Fitting a nanobody to a DUF1874 domain-containing protein

The site on this target, a DUF1874 domain-containing protein from Acidithiobacillaceae, mixes apolar side chains with polar and charged ones across helix, strand and loop. A binder has to displace water from that uneven surface without leaving cavities or burying polar groups that have no partner.

Target sequence: MTIYLFNTAILTDYGTWRLSGPVAVTAVQELLHEGFQSAIGHQTTADYLTEILQLPIPLARIDAHLQVGDRAIVYRLHERQREGHLLSLAELRSTPFSFALLERLI

Starting nanobody (VHH): DVQLVESGGGLVQAGGSLGLSCAASGTDFNIIYKGWYRQAPGKQREMVATSNSGLKAYYADSAKGRFTISRDNAKNTVYLQMNSLKPEDTAVYYCNYMIPDDDGRYIPYWGQGTQVTVSS

Computed backbone of the complex, before any changes:
Amino acid sequence: MTIYLFNTAILTDYGTWRLSGPVAVTAVQELLHEGFQSAIGHQTTADYLTEILQLPIPLARIDAHLQVGDRAIVYRLHERQREGHLLSLAELRSTPFSFALLERLI
Amino acid sequence: DVQLVESGGGLVQAGGSLGLSCAASGTDFNIIYKGWYRQAPGKQREMVATSNSGLKAYYADSAKGRFTISRDNAKNTVYLQMNSLKPEDTAVYYCNYMIPDDDGRYIPYWGQGTQVTVSS
């Protein structure tokens, strides 16, 4: 069973999935503390998540395929991003966000 | 078994300097993601600095301009030079390595901590 860290809610296969939240930062920290697979592909996002989660967030671009029983913590920005625009660290700090938990049940 | 051992902590007067080091054993690879964290009594652990061996170091706002993270990959060691120390820097300092397993999961490993005390 693997836990992932995503910056978008993505269903990687047909199945039954559960998206729940918001998940408190302290609960995210506990879920990631035992190890996780990062799918955070941009350094400014990884830096900001390191800051708010108080845990180093590796930069990784992966093609995730969640198995039954796998979970993902999803970092969700609450503002629409402009096409092609990568938010700076300052912009990330000022953008409302939440964490969600995505689980593959079947 | 991976083991991280911090050293270099101690008592220092405000305005003084300390250098911390952290050596890793029991791992086969130079680790890309290394960092320093600290925890004061009654507070949550906070990041101080991280080093990514292909990228620039990142510092918390409280450490910028005063602290410098560096590494010696041949010794699998990470350092934190702390200058212009303030009483609010008093904490246990922990090093952290993020070590990938065979499946690409990054597992955080922590040292036992070294106490830094800054007197006013």

Residues are numbered sequentially along each chain, not by an antibody scheme. All structures and outcomes here came from prediction, and no affinity was measured.

Round 1 tried P108L in the binder's CDR3. The starting design, which was the first running best, had no reliable placement on the target, so none of its residues had assignable contacts. The P108L variant was predicted to bind less tightly than the running best. Trading proline for a flexible aliphatic residue was apparently not enough to settle the loop on the target.

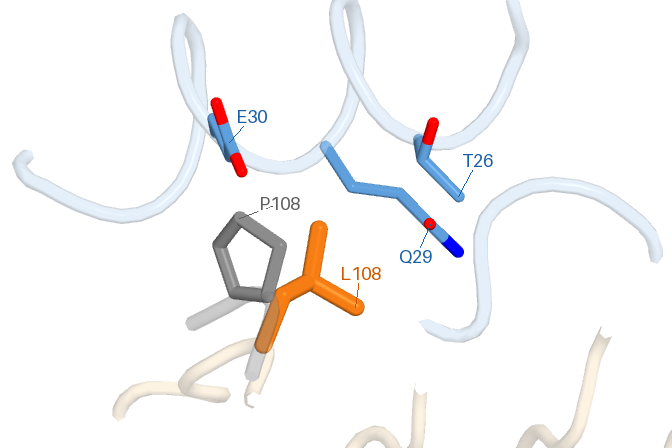
P108L near target T26, Q29 and E30, with the old binder laid onto the new pose, the old side chain gray, the new one orange and target residues blue. Only one of the repeated predictions is pictured each time, with dashes for its possible hydrogen bonds; the text follows the consensus of the predictions, so the two can differ.

Round 2 paired T50S in CDR2 with Y106F in CDR3, removing a methyl group and a hydroxyl. Adding these to the binder was expected to make binding weaker. The placement stayed uncertain, and the loss could not be divided between the replacements.

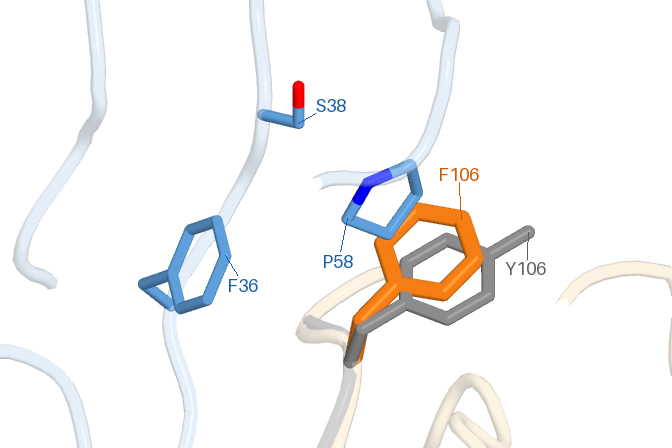
Y106F with target F36, S38 and P58.

Round 3 made Y106L alone, exchanging an aromatic ring for a smaller branched side chain. Predicted binding went down. This suggested that tyrosine offered something leucine lacked, though there was no dependable pose to show what.

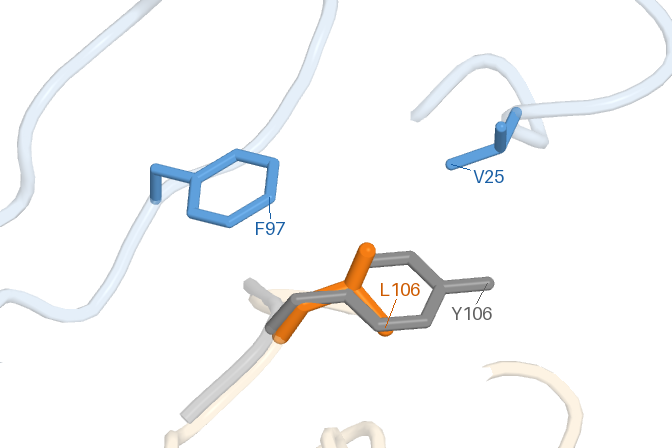
Y106L near target V25 and F97, with the old binder laid onto the new pose.

Round 4 combined Y58Q, which put an amide in place of a CDR2 ring, with Y106F. The modelled complex was less tight than that of the running best. Both pairs containing Y106F had now lost ground, but neither isolated it.

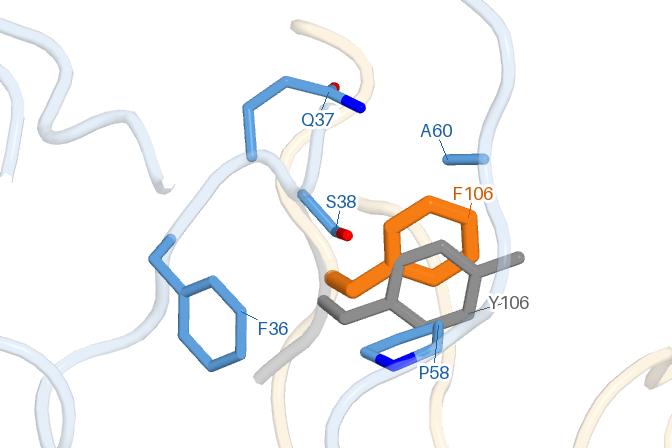
Y106F with target F36, Q37, S38, P58 and A60.

Round 5 took the hydroxyl off binder position 58 with Y58F and put an aromatic ring into CDR3 with P108Y. Together they were predicted to weaken binding. The binder still had no settled orientation, so contacts offered no explanation.

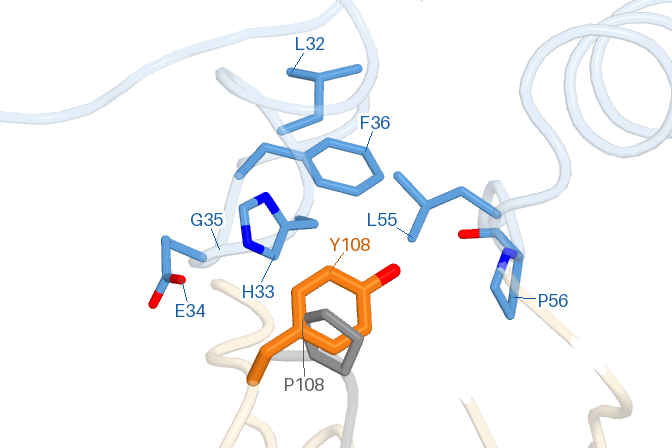
P108Y with target H33, F36, L55 and their neighbours.

Round 6 replaced two binder tyrosines, with Y33V in CDR1 and Y106K in CDR3. With these made, computed binding fell. The lost aromatic surface or the new positive charge could have been responsible, and the uncertain pose did not distinguish them.

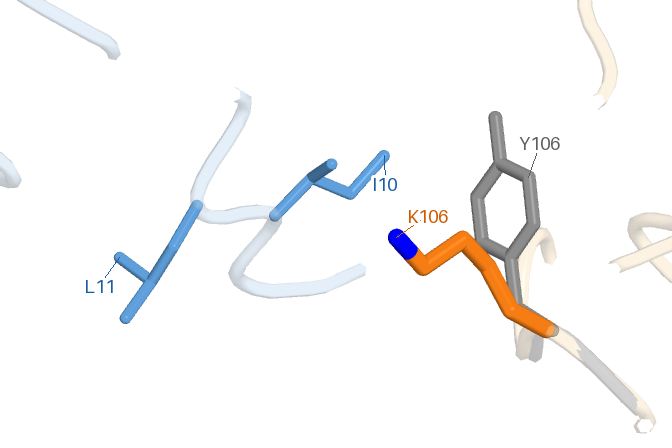
Y106K near target I10 and L11, with the old binder laid onto the new pose.

Round 7 tried Y58R alone, placing a long cationic side chain in CDR2. This variant was predicted to hold the target less tightly than the running best. No trustworthy interface emerged, and the starting sequence was kept.

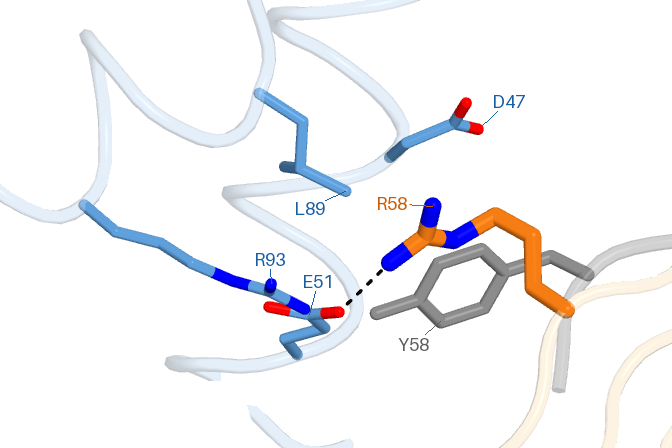
Y58R with target D47, E51, L89 and R93.

Round 8 made P108F, at a proline that had no assignable partner. Adding it was predicted to make binding far tighter, and the variant became the running best. The binder now took a defined pose, with F108 resting against target H33, F36 and L55. Since leucine had done worse here, the gain probably came from a flat ring fitting this aromatic and aliphatic patch, more than from losing proline. The setback with tyrosine in round 5 could have reflected either its hydroxyl or the accompanying Y58F.

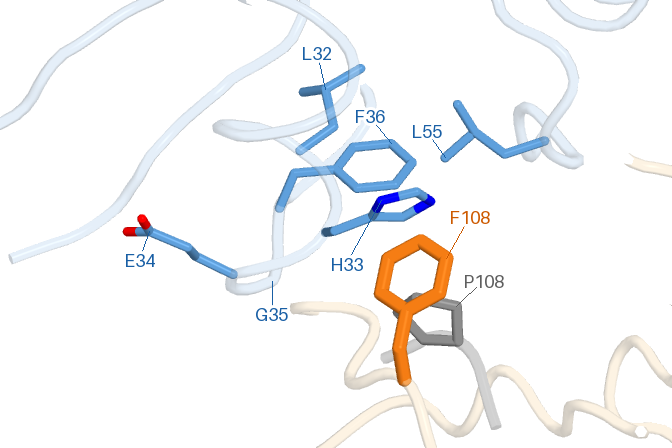
P108F with target L32, H33, E34, G35, F36 and L55.

Round 9, built on the P108F design, tried R105W in CDR3, where the arginine lay against target G35 and F36. Predicted binding dropped sharply. The tryptophan spread over target T2, I3, Y4, F36 and Q37, so the broader contact did not explain the loss. The running best kept its arginine.

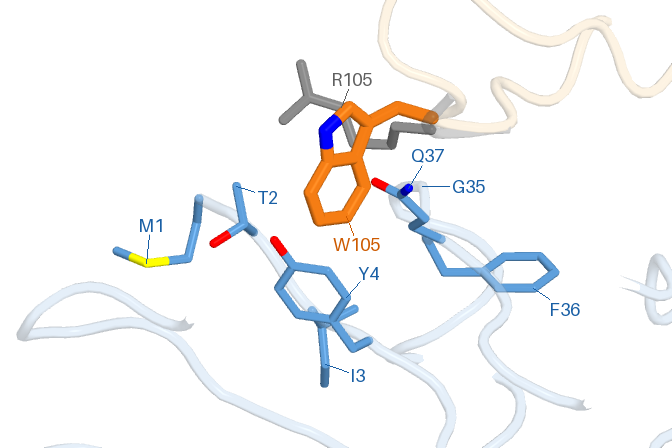
R105W with target T2, I3, Y4, G35, F36 and Q37.

Round 10 made Y33T in CDR1, where the tyrosine sat on target P56 and P58. The complex was predicted to be much less tight than that of the running best, and the pose became unreliable. Aromatic faces pack well against proline rings, and threonine was probably too short to cover this pair.

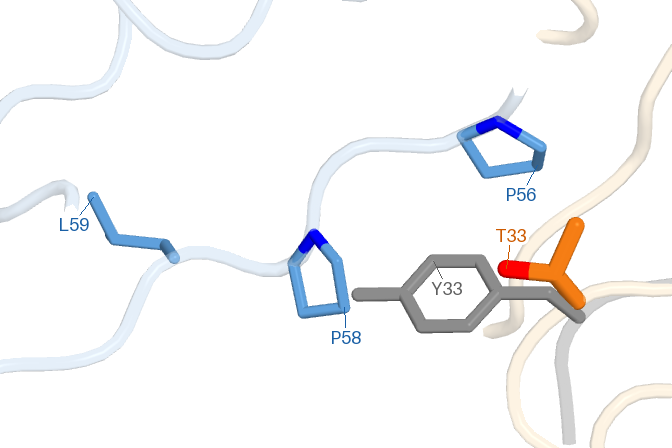
Y33T near target P56, P58 and L59, with the variant laid onto the earlier design's pose.

Round 11 combined K56R in CDR2 with R105W. The lysine only grazed target D47, while R105 contacted target G35 and F36. The pair was expected to make binding weaker and was not kept. Binder R56 formed a salt bridge with target D47, W105 covered the same residues as in round 9, and binder Y106 gained packing against target F36. The loss was milder than with R105W alone, so the new charge pair may have offered partial compensation.

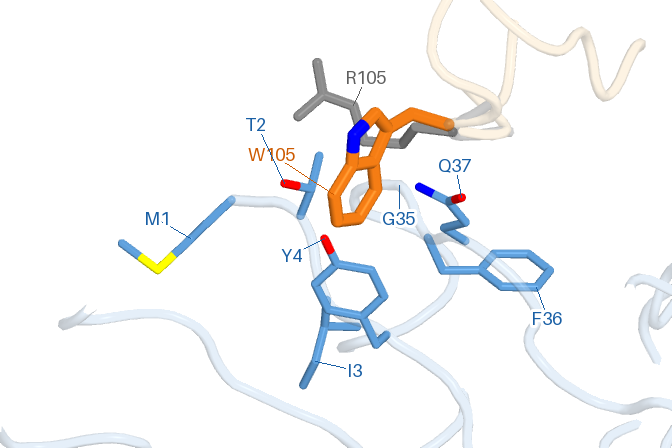
R105W with target M1 to Y4 and G35 to Q37.

Round 12 tried Y33L, again replacing the ring that lay on target P56 and P58. Modelled binding went down steeply, and the binder lost its defined placement. With both leucine and threonine falling short, hydrophobicity alone seemed insufficient, and the prolines appeared to call for tyrosine's reach or flat face.

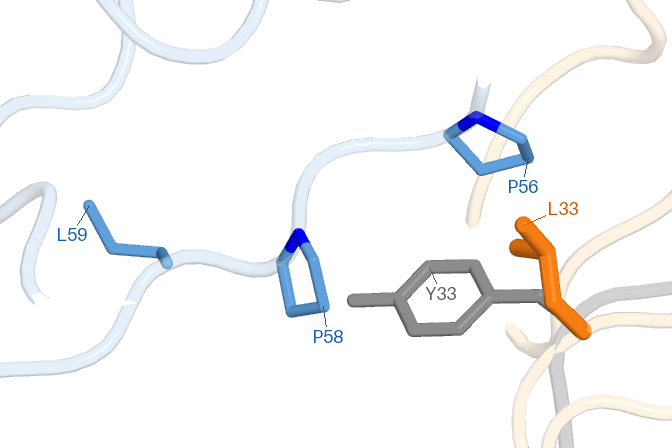
Y33L with target P56, P58 and L59.

Round 13 made Y106M. This CDR3 tyrosine leaned on target P58, and its backbone hydrogen-bonded to the backbone of target F36. The variant was predicted to bind far less tightly than the running best and could not be placed reliably. Methionine can make the same backbone bond, so the ring probably mattered for packing or for holding the loop in register.

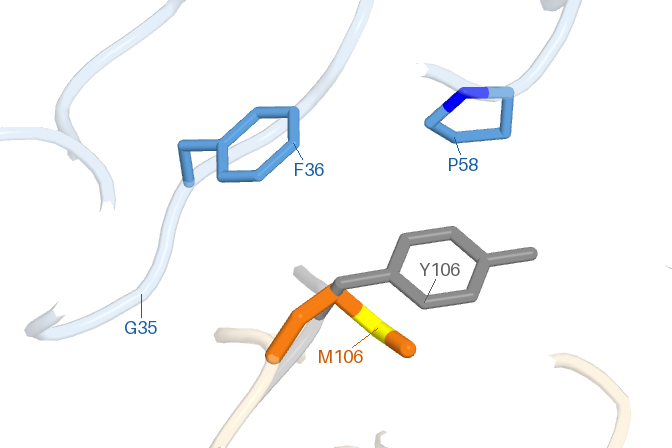
Y106M with target G35, F36 and P58.

Round 14 tried Y106F at the same contact with target F36 and P58. Adding it was predicted to weaken binding greatly, and the pose again became uncertain. Only the hydroxyl had been removed, so a ring alone was evidently not enough. That hydroxyl had no identified hydrogen bond to the target, and the contacts left its importance unexplained.

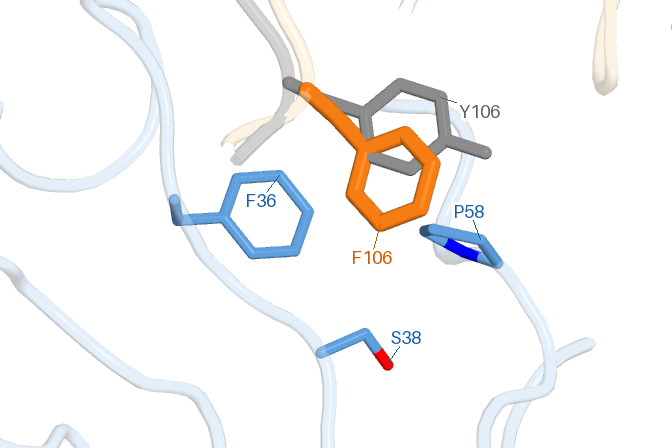
Y106F with target F36, S38 and P58.

Round 15 paired Y58L with R105W. Binder Y58 rested on target T50 and E51, and R105 on target G35 and F36. With both made, computed binding fell a long way and no dependable pose remained. R105W had been very costly by itself, so the result said little about leucine.

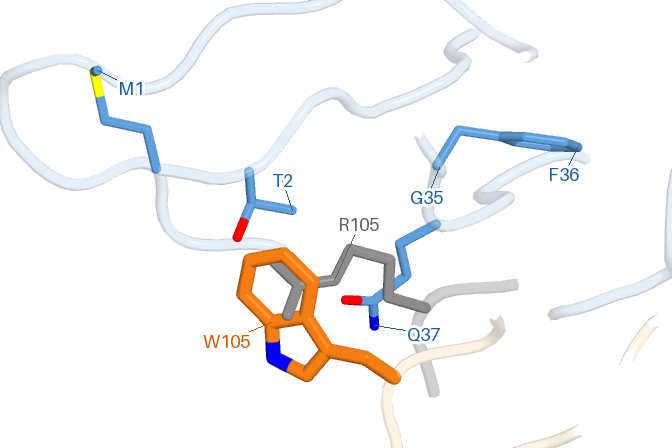
R105W near target M1, T2, G35, F36 and Q37, with the variant laid onto the earlier design's pose.

Round 16 repeated Y58R, now with F108 present and the tyrosine lying against target T50 and E51. The predicted complex was far less tight than that of the running best, with no settled orientation. Although target D47 and E51 offered negative charge nearby, arginine had lost in both backgrounds. The likely reading was that a flexible cation could not replace the ring's packing.

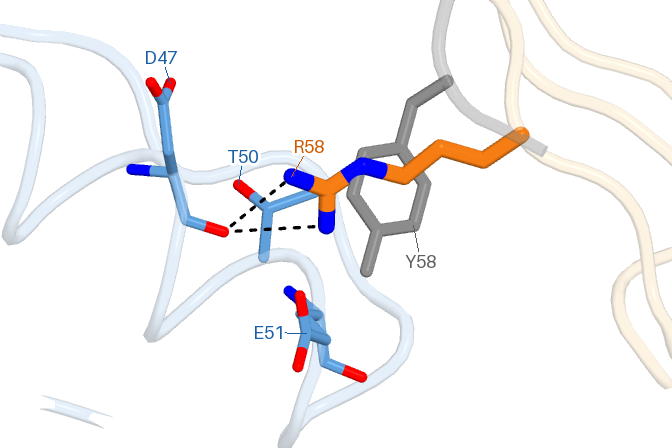
Y58R with target D47, T50 and E51.

Round 17 made M98L and P100T in CDR3. The methionine touched target F36, P56 and P58, whereas the proline had no persistent target contact. These were expected to make binding much weaker, and the defined pose was lost. Branched leucine may have fitted poorly where methionine could bend, or losing proline may have loosened the loop. The two effects were not separated.

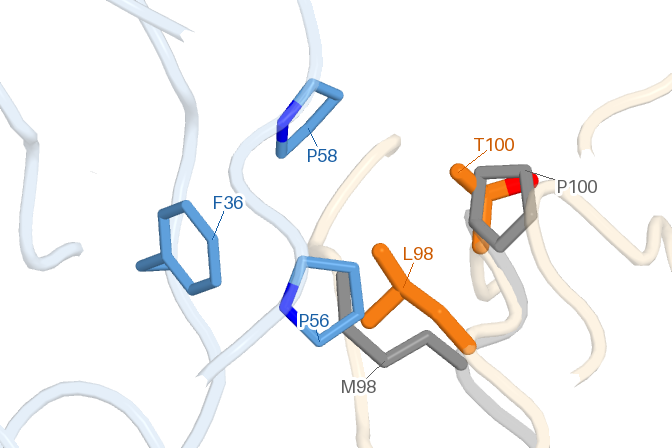
M98L and P100T with target F36, P56 and P58.

Round 18 combined R105W with I107Y. The arginine lay on target G35 and F36, and the isoleucine only brushed target G35. Predicted binding went up, and this variant became the running best. Binder W105 again covered target T2, I3, Y4, F36 and Q37, Y107 settled against target T2 and G35, and Y106 gained packing against target F36. Comparison with round 9 showed that I107Y made the difference when tryptophan was present, perhaps because the two rings supported each other around target T2. I107Y was never tried alone, so whether the tryptophan itself helped remained open. The added Y106 contact had also appeared in round 11 and was not sufficient there.

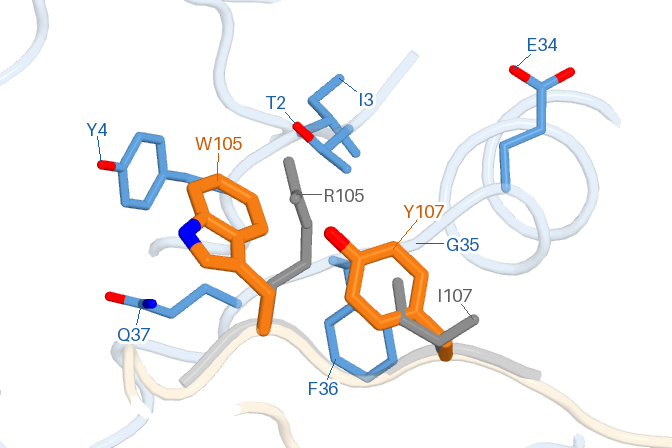
R105W and I107Y with target T2, I3, Y4, E34, G35, F36 and Q37.

The best design overall carried R105W, I107Y and P108F. It was predicted to bind far more tightly than the start, although its modelled interface was only moderately confident.

Final sequence: DVQLVESGGGLVQAGGSLGLSCAASGTDFNIIYKGWYRQAPGKQREMVATSNSGLKAYYADSAKGRFTISRDNAKNTVYLQMNSLKPEDTAVYYCNYMIPDDDGWYYFYWGQGTQVTVSS

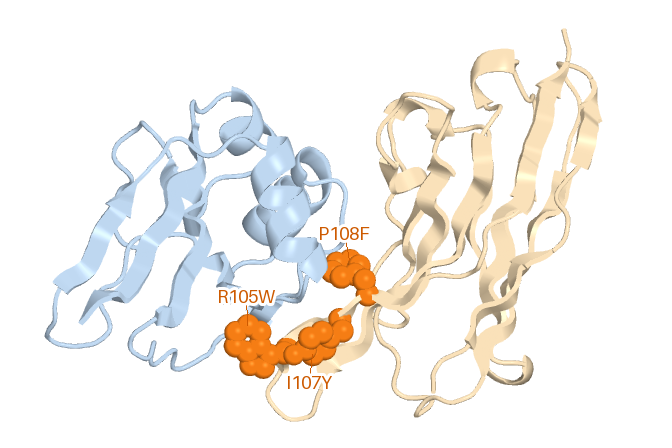
The whole final complex, with the target pale blue, the binder pale orange and the side chains that differ from the start as orange spheres.

For this target, the predictions favored an aromatic run in CDR3 laid around target F36. The clearest preference was for phenylalanine at binder position 108, against target H33, F36 and L55. Position 106 needed tyrosine, packing against target F36 and P58 while pairing backbones with F36. Tryptophan at 105 was favored only alongside tyrosine at 107, where both reached the target's N-terminal residues.

Target P56 and P58 formed a second apolar patch, covered by binder Y33 and M98, with binder T50 also touching P56. Binder Y58 lay on target T50, and tyrosine was preferred over the alternatives tried at both 33 and 58. Other contacts were modelled but never varied: framework Y37 hydrogen-bonded to the backbone of target Q54, framework M47 packed against that residue, and binder D103 made a backbone hydrogen bond to target Q37.

The predictions argued against smaller nonaromatic residues at binder position 33, arginine at 58, leucine at 108, changing M98 and P100 together, and even removing the hydroxyl of Y106. They favored rings that fitted alongside their neighbours, and neither a wider footprint nor an added salt bridge guaranteed a better design.